# Side-chain changes in a nanobody designed against UPF0235 protein MAMC_01972

The target is UPF0235 protein MAMC_01972 from Verrucomicrobiota, or possibly one domain of it: MKGKETKSTQPSRSHSNRLIVRVVPNARRTEIAGGGDGVVRVRLQAPATEGRANEELIRFLAEVFGTRRSRVVLVRGEKAREKCLEIREWQGNGESAEGYAVRWAERAAALRGGSR

The starting binder is a nanobody (VHH): QVQLVESGGGLVQAGGSLRLSCAASGFTISDYTMAWFRRAPGKEREFVAAIGGYLGRTYYTDSVKGRFTISRDHAKNTVSLQMNSLRPEDTAVYYCARLPPFGDFTSRESYGYWGQGTRVTVSA

Predicted structure:
């Protein structure tokens, strides 16, 4: 067990475990459409109904981060296109959740199978 | 205890088909990305296919696209690899693996749990 100071009271500037997402519902497939400048753009197949879109977003991001749904928490923007999500227990070793998501999308695009 | 047990390996002629199965216990497969890797004699394990936890999206290395299909059965808590149009180059020990959170699904170093492997031999 490494000796460690108490958790910093100064919030991280990037909030490395938080992800700002701009959502486009009613898309043909759920995918990350782009990222940068602090916002990840996500297309969702779910209909515009806010509860359905949020549920699909959480499930999709759980898959992206390889974690359980309970670790992906919608913190703000429940009724907005721009949403903030927190990835609980994030361990990125200096990589932000946004950086990870963009890198994941590049790999997924390169290796995607022939089905939807 | 997390356990992964592969089965279904064997000897098959080129052009033939084989179905591998990975029985998982100690966790629910839909909570994790699951993958198949393979190790040919004298080589390192290489990525073959993965299936994402919740949405079940599938990913394949280029050499197996169109020939291999990864799938899962939630009732049996199993992941399968259907291998069609087999070639001698597919000869390897095939391993089922579970990706921990935040891992790179193509990197063998990111995987924390592995099965014992099942041998596939494709004869000319």
């Amino acid at each position: 067990m490494k000796g460690k100071e108490t958790k910093s009271t100064q919030p991280s500037r990037s909030h490395s475990n938080r992800l700002i997402v701009r959502v486009v519902p009613n898309a043909r497939r759920t995918e990350i459409a782009g990222g940068g400048d602090g916002v990840v753009r996500v297309r969702l197949q779910a209909p515009a109904t806010e509860g359905r879109a949020n549920e699909e977003l959480i499930r999709f991001l759980a898959e992206v981060f390889g974690t359980r749904r309970s670790r992906v928490v919608l913190v703000r923007g429940e009724k907005a296109r721009e949403k903030c999500l927190e990835i609980r227990e994030w361990q990125g070793n200096g990589e932000s959740a946004e950086g990870y998501a963009v890198r994941w999308a590049e790999r997924a695009a390169a290796l995607r199978g022939g089905s939807r | 205890q997390v356990q992964l047990v592969e089965s279904g390996g064997g000897l098959v002629q080129a052009g033939g088909s084989l179905r591998l199965s990975c029985a998982a216990s100690g966790f629910t497969i839909s909570d994790y990305t699951m993958a198949w890797f393979r190790r040919a004699p004298g080589k390192e394990r290489e990525f073959v296919a993965a299936i994402g936890g919740y949405l079940g999206r599938t990913y394949y290395t280029d050499s197996v696209k169109g020939r291999f299909t990864i799938s899962r059965d939630h009732a049996k808590n199993t992941v399968s690899l259907q291998m069609n149009s087999l070639r001698p180059e597919d000869t390897a020990v095939y391993y089922c693996a579970r990706l921990p959170p935040f891992g790179d699904f193509t990197s063998r170093e990111s995987y924390g749990y592995w099965g014992q492997g099942t041998r596939v031999t494709v004869s000319a």

Numbering runs sequentially along each chain and follows no antibody scheme. All structures and binding effects described here are computed rather than measured.

The site combines helices with neighbouring loops. The binder's CDR2 meets target T30, F60 and E63 and, with the adjoining framework, runs alongside target A108 to G113. CDR3 reaches target F65 to T67, a patch around W90, and the helix bearing Y100, W104 and R107.

## Y54D/L55F/Y59L

The first candidate, Y54D/L55F/Y59L, is predicted to be strongly deleterious. Originally, binder L55 lies against target F60 and E63, and binder Y59 against target A108, L111 and R112. The candidate cannot be placed reliably, and no single change can be blamed.

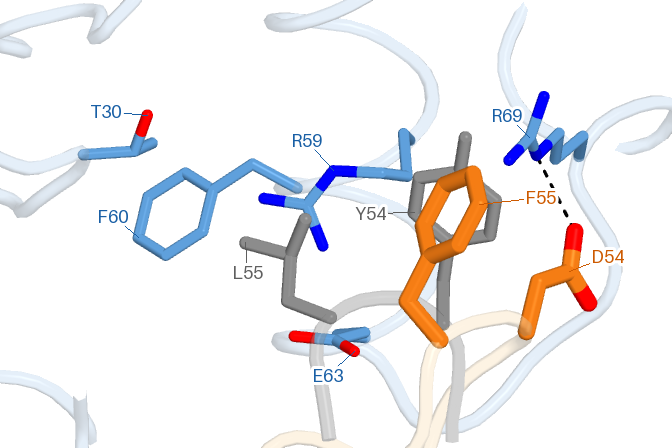
Y54D and L55F near target T30, R59, F60 and E63, with old side chains gray, new ones orange and target residues blue. In every panel, a dashed line is a polar contact in that particular model; a bond that most other predictions lack is treated as absent in the text.

## G52S

G52S, in CDR2, is predicted to be deleterious. Glycine only grazes target E63, whereas serine rests against it and forms a hydrogen bond. These added contacts do not explain the setback.

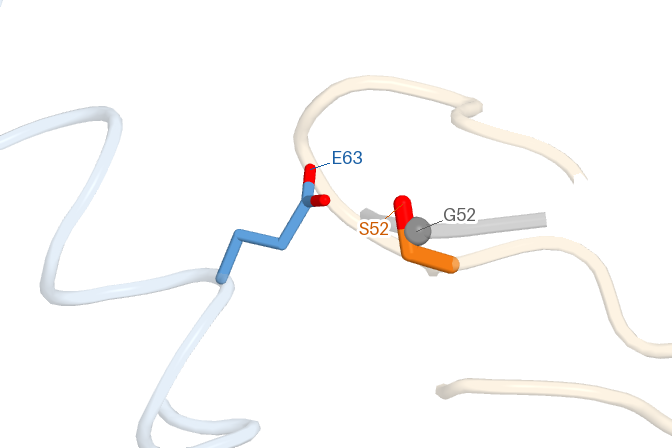
G52S beside target E63.

## P101I

In CDR3, P101I is predicted to be highly deleterious. Proline sits against target G66 and T67, but isoleucine yields no dependable complex. The ring may hold the loop in a shape that suits this surface.

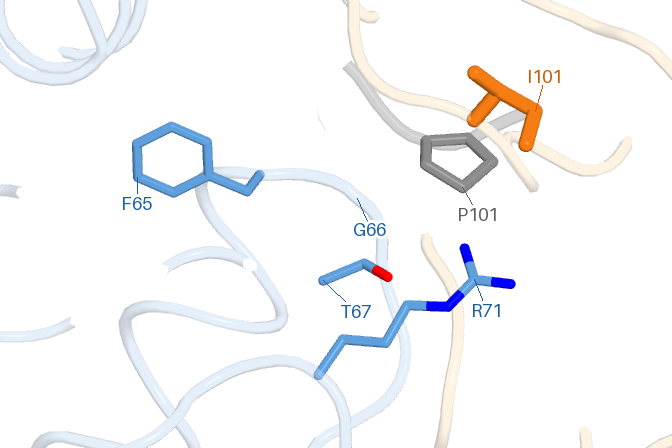
P101I near target F65, G66 and T67.

## F102L

The prediction for F102L is strongly deleterious. Binder F102 forms a backbone hydrogen bond with target F65 and nestles among F65, T67, I87, E89 and W90. Leucine leaves the binding mode unresolved, perhaps because it cannot cover this patch as a flat aromatic ring does.

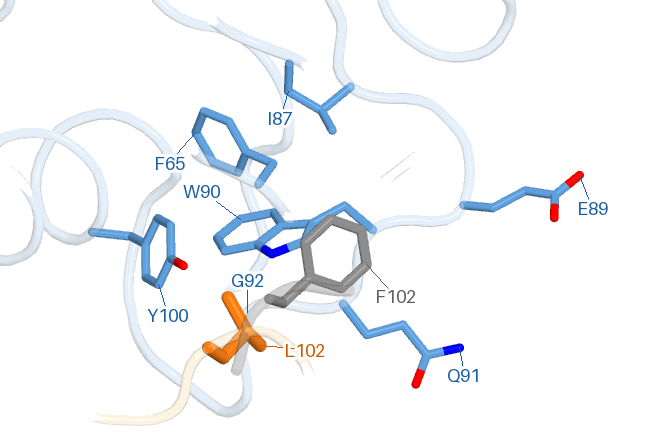
F102L near target F65, I87, E89 and W90.

## D31L/G103R/D104S

Together, D31L/G103R/D104S are predicted to be severely deleterious. Binder D31, in CDR1, only brushes target R68, while the binder's G103 backbone bonds to target Y100 and its D104 forms a salt bridge with target R107. Removing that charge pair may contribute, but there is no trustworthy structure to check.

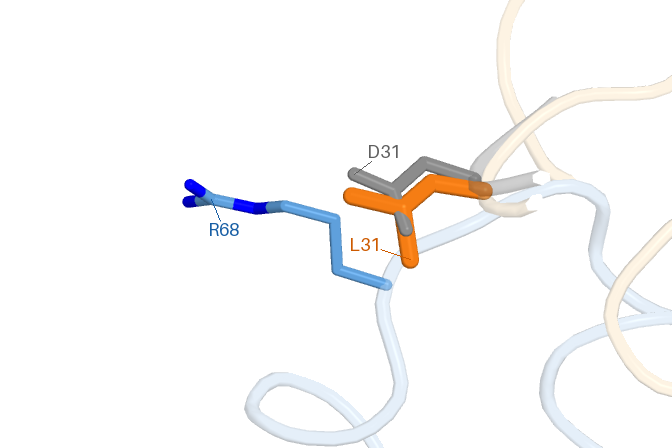
D31L near target R68, with the candidate laid onto the earlier design's pose.

## G56R/R57K/G103V

G56R/R57K/G103V is predicted to be strongly deleterious. The original binder residues hydrogen-bond to target E63, T30 and Y100, respectively. No reliable arrangement emerges afterwards, and the changes cannot be judged separately.

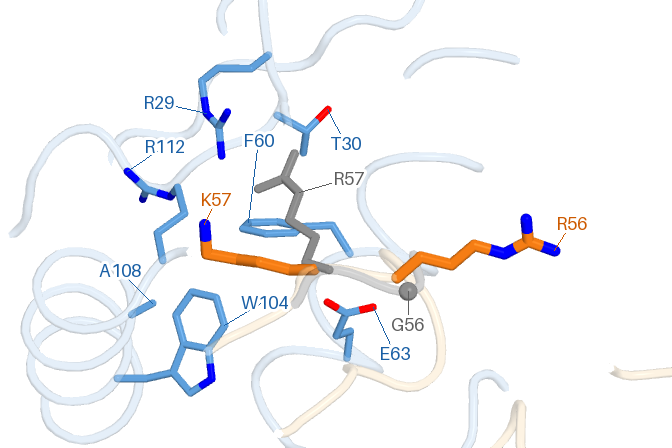
R57K and G56R near target R29, T30, F60 and E63, laid onto the earlier design's pose.

## G103K

G103K is predicted to be beneficial, and this candidate becomes the best design so far. The backbone hydrogen bond to target Y100 disappears, and lysine scarcely reaches that residue. Elsewhere, binder R57 gains contact with target E63, and binder Y59 with target W104, so the benefit may be indirect.

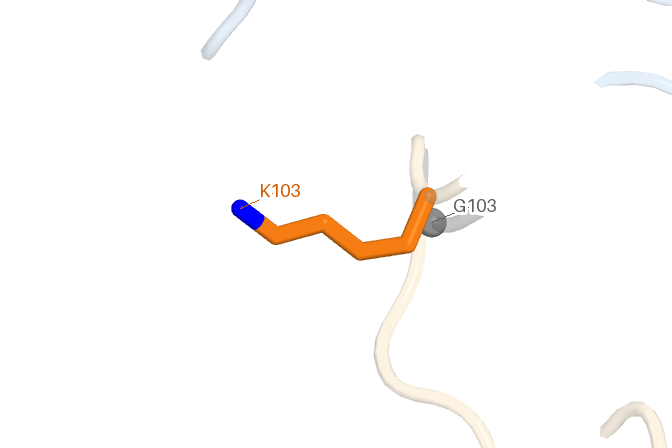
G103K, with no target residue close enough to draw.

## G52S in the K103 background

Added to the K103 design, G52S is predicted to be strongly deleterious. Glycine again skims target E63, but this time the serine candidate has no well-defined placement. The contacts offer no explanation.

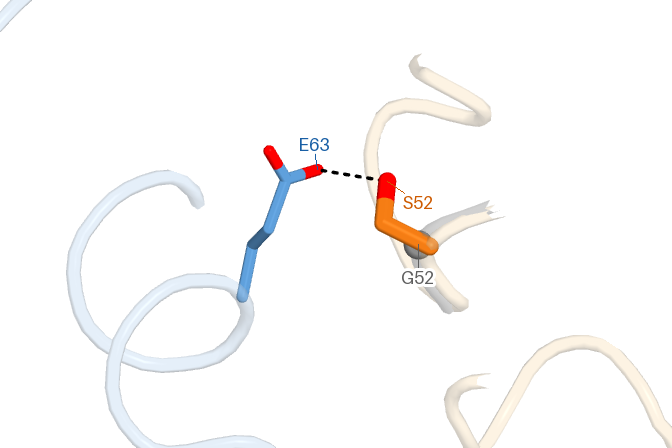
G52S next to target E63.

## G52H/D104G/F105R

A large deleterious effect is predicted for G52H/D104G/F105R. It removes both the acid that pairs with target R107 and the ring that lies on target W104, R107 and L111. Adding arginine beside this basic helix could also cause repulsion, although the complex is uncertain and G52H may contribute.

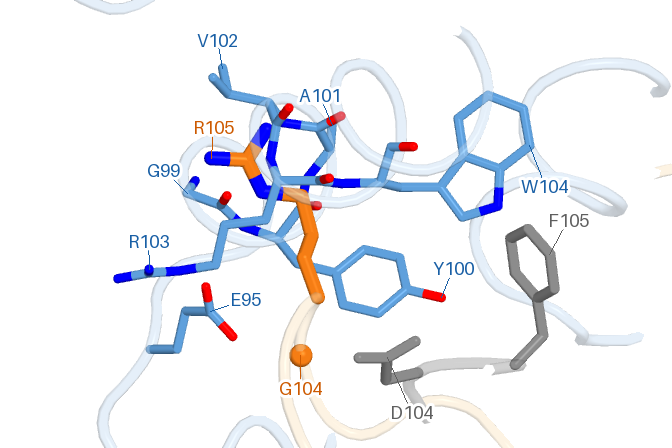
F105R and D104G near target Y100, R103 and W104, laid onto the earlier design's pose.

## L55P/R57S/P101I

L55P/R57S/P101I is predicted to be highly deleterious. Beforehand, binder L55 and R57 both engage target E63, and binder P101 touches target T67. Afterwards, no convincing complex forms. P101I could be enough to cause this, given its earlier effect alone.

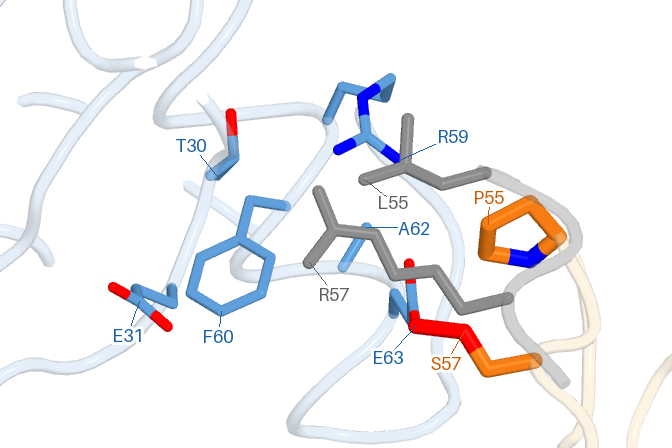
R57S and L55P near target T30, R59, F60 and E63.

## L99R

The CDR3 change L99R is predicted to be beneficial and is carried forward. Leucine makes no consistent contact, whereas arginine hydrogen-bonds to target Y100 and to the backbone of target E63 and V64, and leans on G66. Its long side chain ends in hydrogen-bond donors, which plausibly suit the carbonyls exposed at the end of a helix. The gain comes even though binder R57 loses contact with target E63, and binder P101 with target T67.

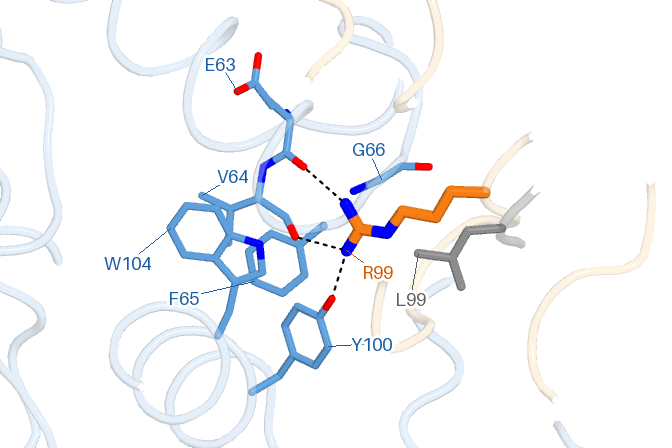
L99R near target E63, V64, G66 and Y100.

## G52S/S107A

The pair G52S/S107A is predicted to be beneficial and joins the best design so far. Binder S52 turns a marginal contact with target E63 into a hydrogen bond, while binder position 107 has no steady contact before or after. Binder Y54 shifts its contacts toward target F60 and E63, and binder D104 gains a salt bridge with target R103.

The same serine contact accompanies a setback in the starting design, so it cannot explain the gain alone. Either S107A or the presence of binder R99 may make the difference.

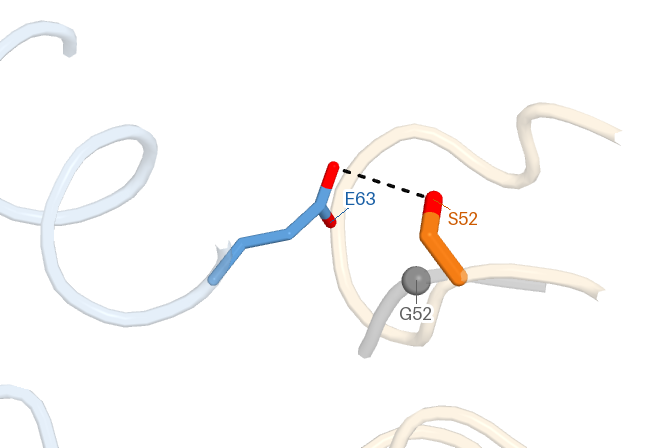
G52S alongside target E63.

## R57S/P100R/S110G

For R57S/P100R/S110G the predicted effect is beneficial, and all three changes are kept. Binder S57 gives up a hydrogen bond to the target T30 backbone but removes a positive charge near target R29, which may relieve repulsion. Binder position 100 still only grazes target G66, and position 110 remains without steady contact. Binder P101 regains target G66 and T67, while binder F105 loses target L111. Credit cannot be assigned to any one change.

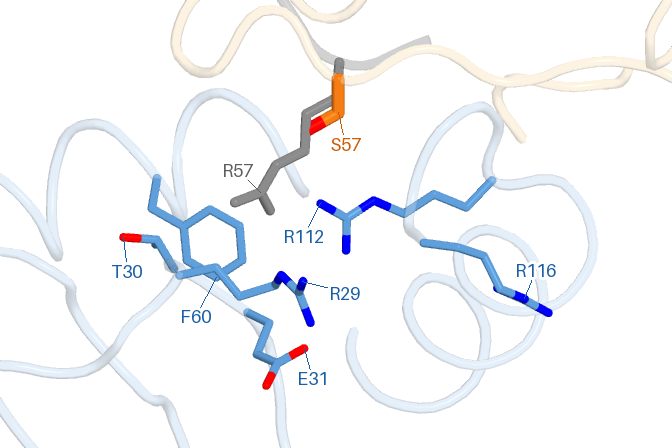
R57S near target R29, T30, R112 and R116.

## Y54T

Y54T is predicted to be deleterious. Tyrosine stretches along target E56, R59, F60 and E63, whereas threonine engages only R59. A new hydrogen bond to that residue's backbone apparently does not make up for the lost coverage of the helix.

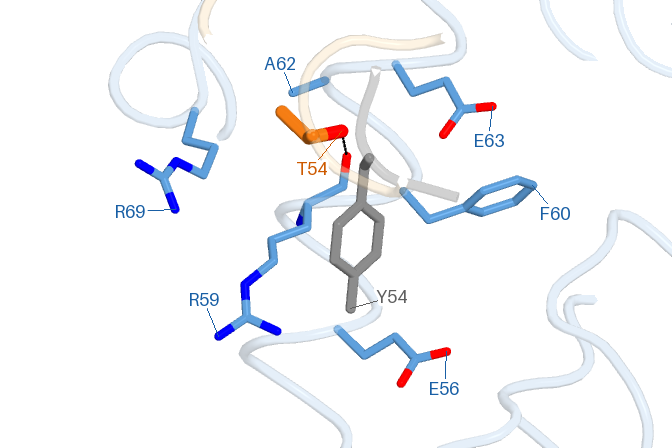
Y54T near target E56, R59, F60 and E63.

## R99L

The reversion R99L is predicted to be deleterious. Leucine forfeits the hydrogen bonds to target E63, V64 and Y100, and binder T106 also loses its bond to target R107. This supports the value of the arginine in a second background.

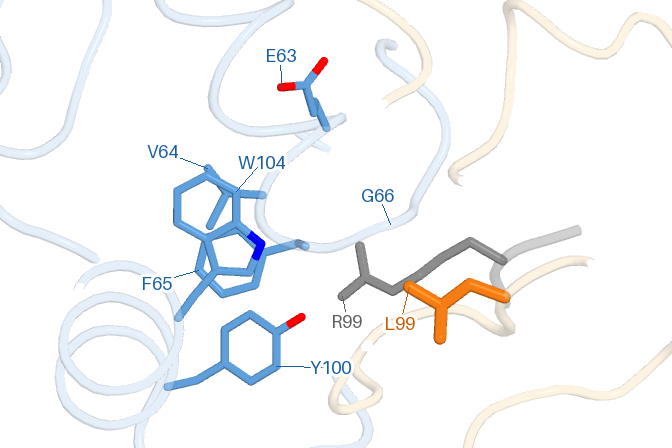
R99L near target E63, V64, G66 and Y100.

## F102L in the R99 background

Made in the best design so far, F102L is predicted to be deleterious. Leucine keeps the backbone hydrogen bond and still touches target F65 and W90, but no longer reaches T67, I87, E89 or Q91. Hydrophobicity alone seems insufficient without the breadth of the ring.

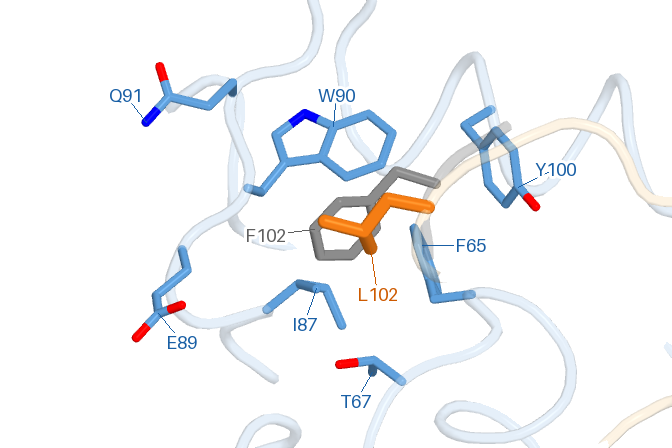
F102L near target F65, T67, I87, E89, W90 and Q91.

## P101N/F105N

P101N/F105N is predicted to be strongly deleterious. Polar amides replace the proline against target G66 and T67 and the phenylalanine against target W104, R107 and A108. The binder can no longer be positioned with confidence, possibly because nonpolar contact is lost at either site or both.

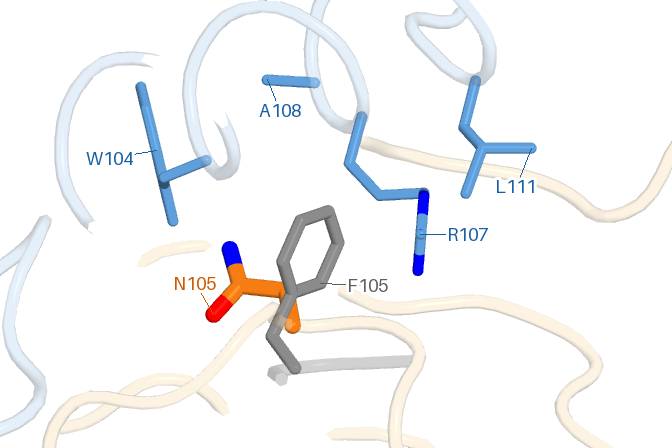
F105N near target W104, R107, A108 and L111, laid onto the earlier design's pose.

## R100S

R100S is predicted to be neutral and is not adopted. Both residues merely brush target G66, although binder R99 loses its contact there. The arginine side chain at binder position 100 therefore seems dispensable.

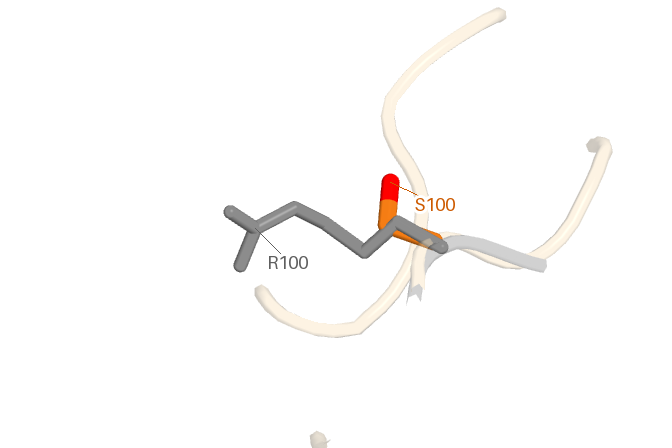
R100S, with no target residue near enough to show.

## The resulting design

The best design overall carries G52S/R57S/L99R/P100R/G103K/S107A/S110G. Its interface is modelled with confidence, and it is predicted to be far better than the start.

Its sequence is: QVQLVESGGGLVQAGGSLRLSCAASGFTISDYTMAWFRRAPGKEREFVAAISGYLGSTYYTDSVKGRFTISRDHAKNTVSLQMNSLRPEDTAVYYCARRRPFKDFTAREGYGYWGQGTRVTVSA

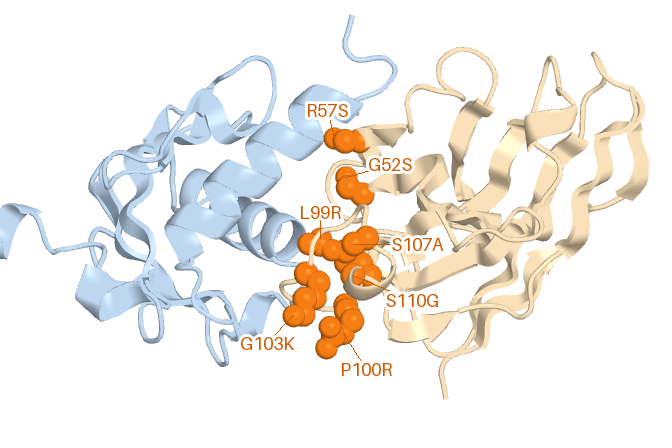
The final complex, with the target pale blue, the binder pale orange and side chains that differ from the start as orange spheres.

## What the target wants from a binder

In the binder's CDR3, the predictions favor arginine at 99 for the target backbone at E63 and V64, proline at 101 against target G66 and T67, and phenylalanine at 102 across the patch around target W90. In CDR2, they favor a broad tyrosine at 54 along the target helix from E56 to E63.

The modelled interface also relies on the binder's nonpolar L55 near target F60, its aromatic Y59 and F105 around target A108, and its acidic D104 opposite target R107, although these positions are changed only in combination. The binder's T58, Y60, K65 and T106 add hydrogen bonds but are never varied. Lysine at binder position 103 is favored despite little direct contact, while serines at 52 and 57 are favored only in particular combinations.

The predictions argue against shrinking binder Y54 or F102, replacing P101, or returning R99 to leucine. They also caution against valuing a new hydrogen bond without weighing the surface contact and sequence around it.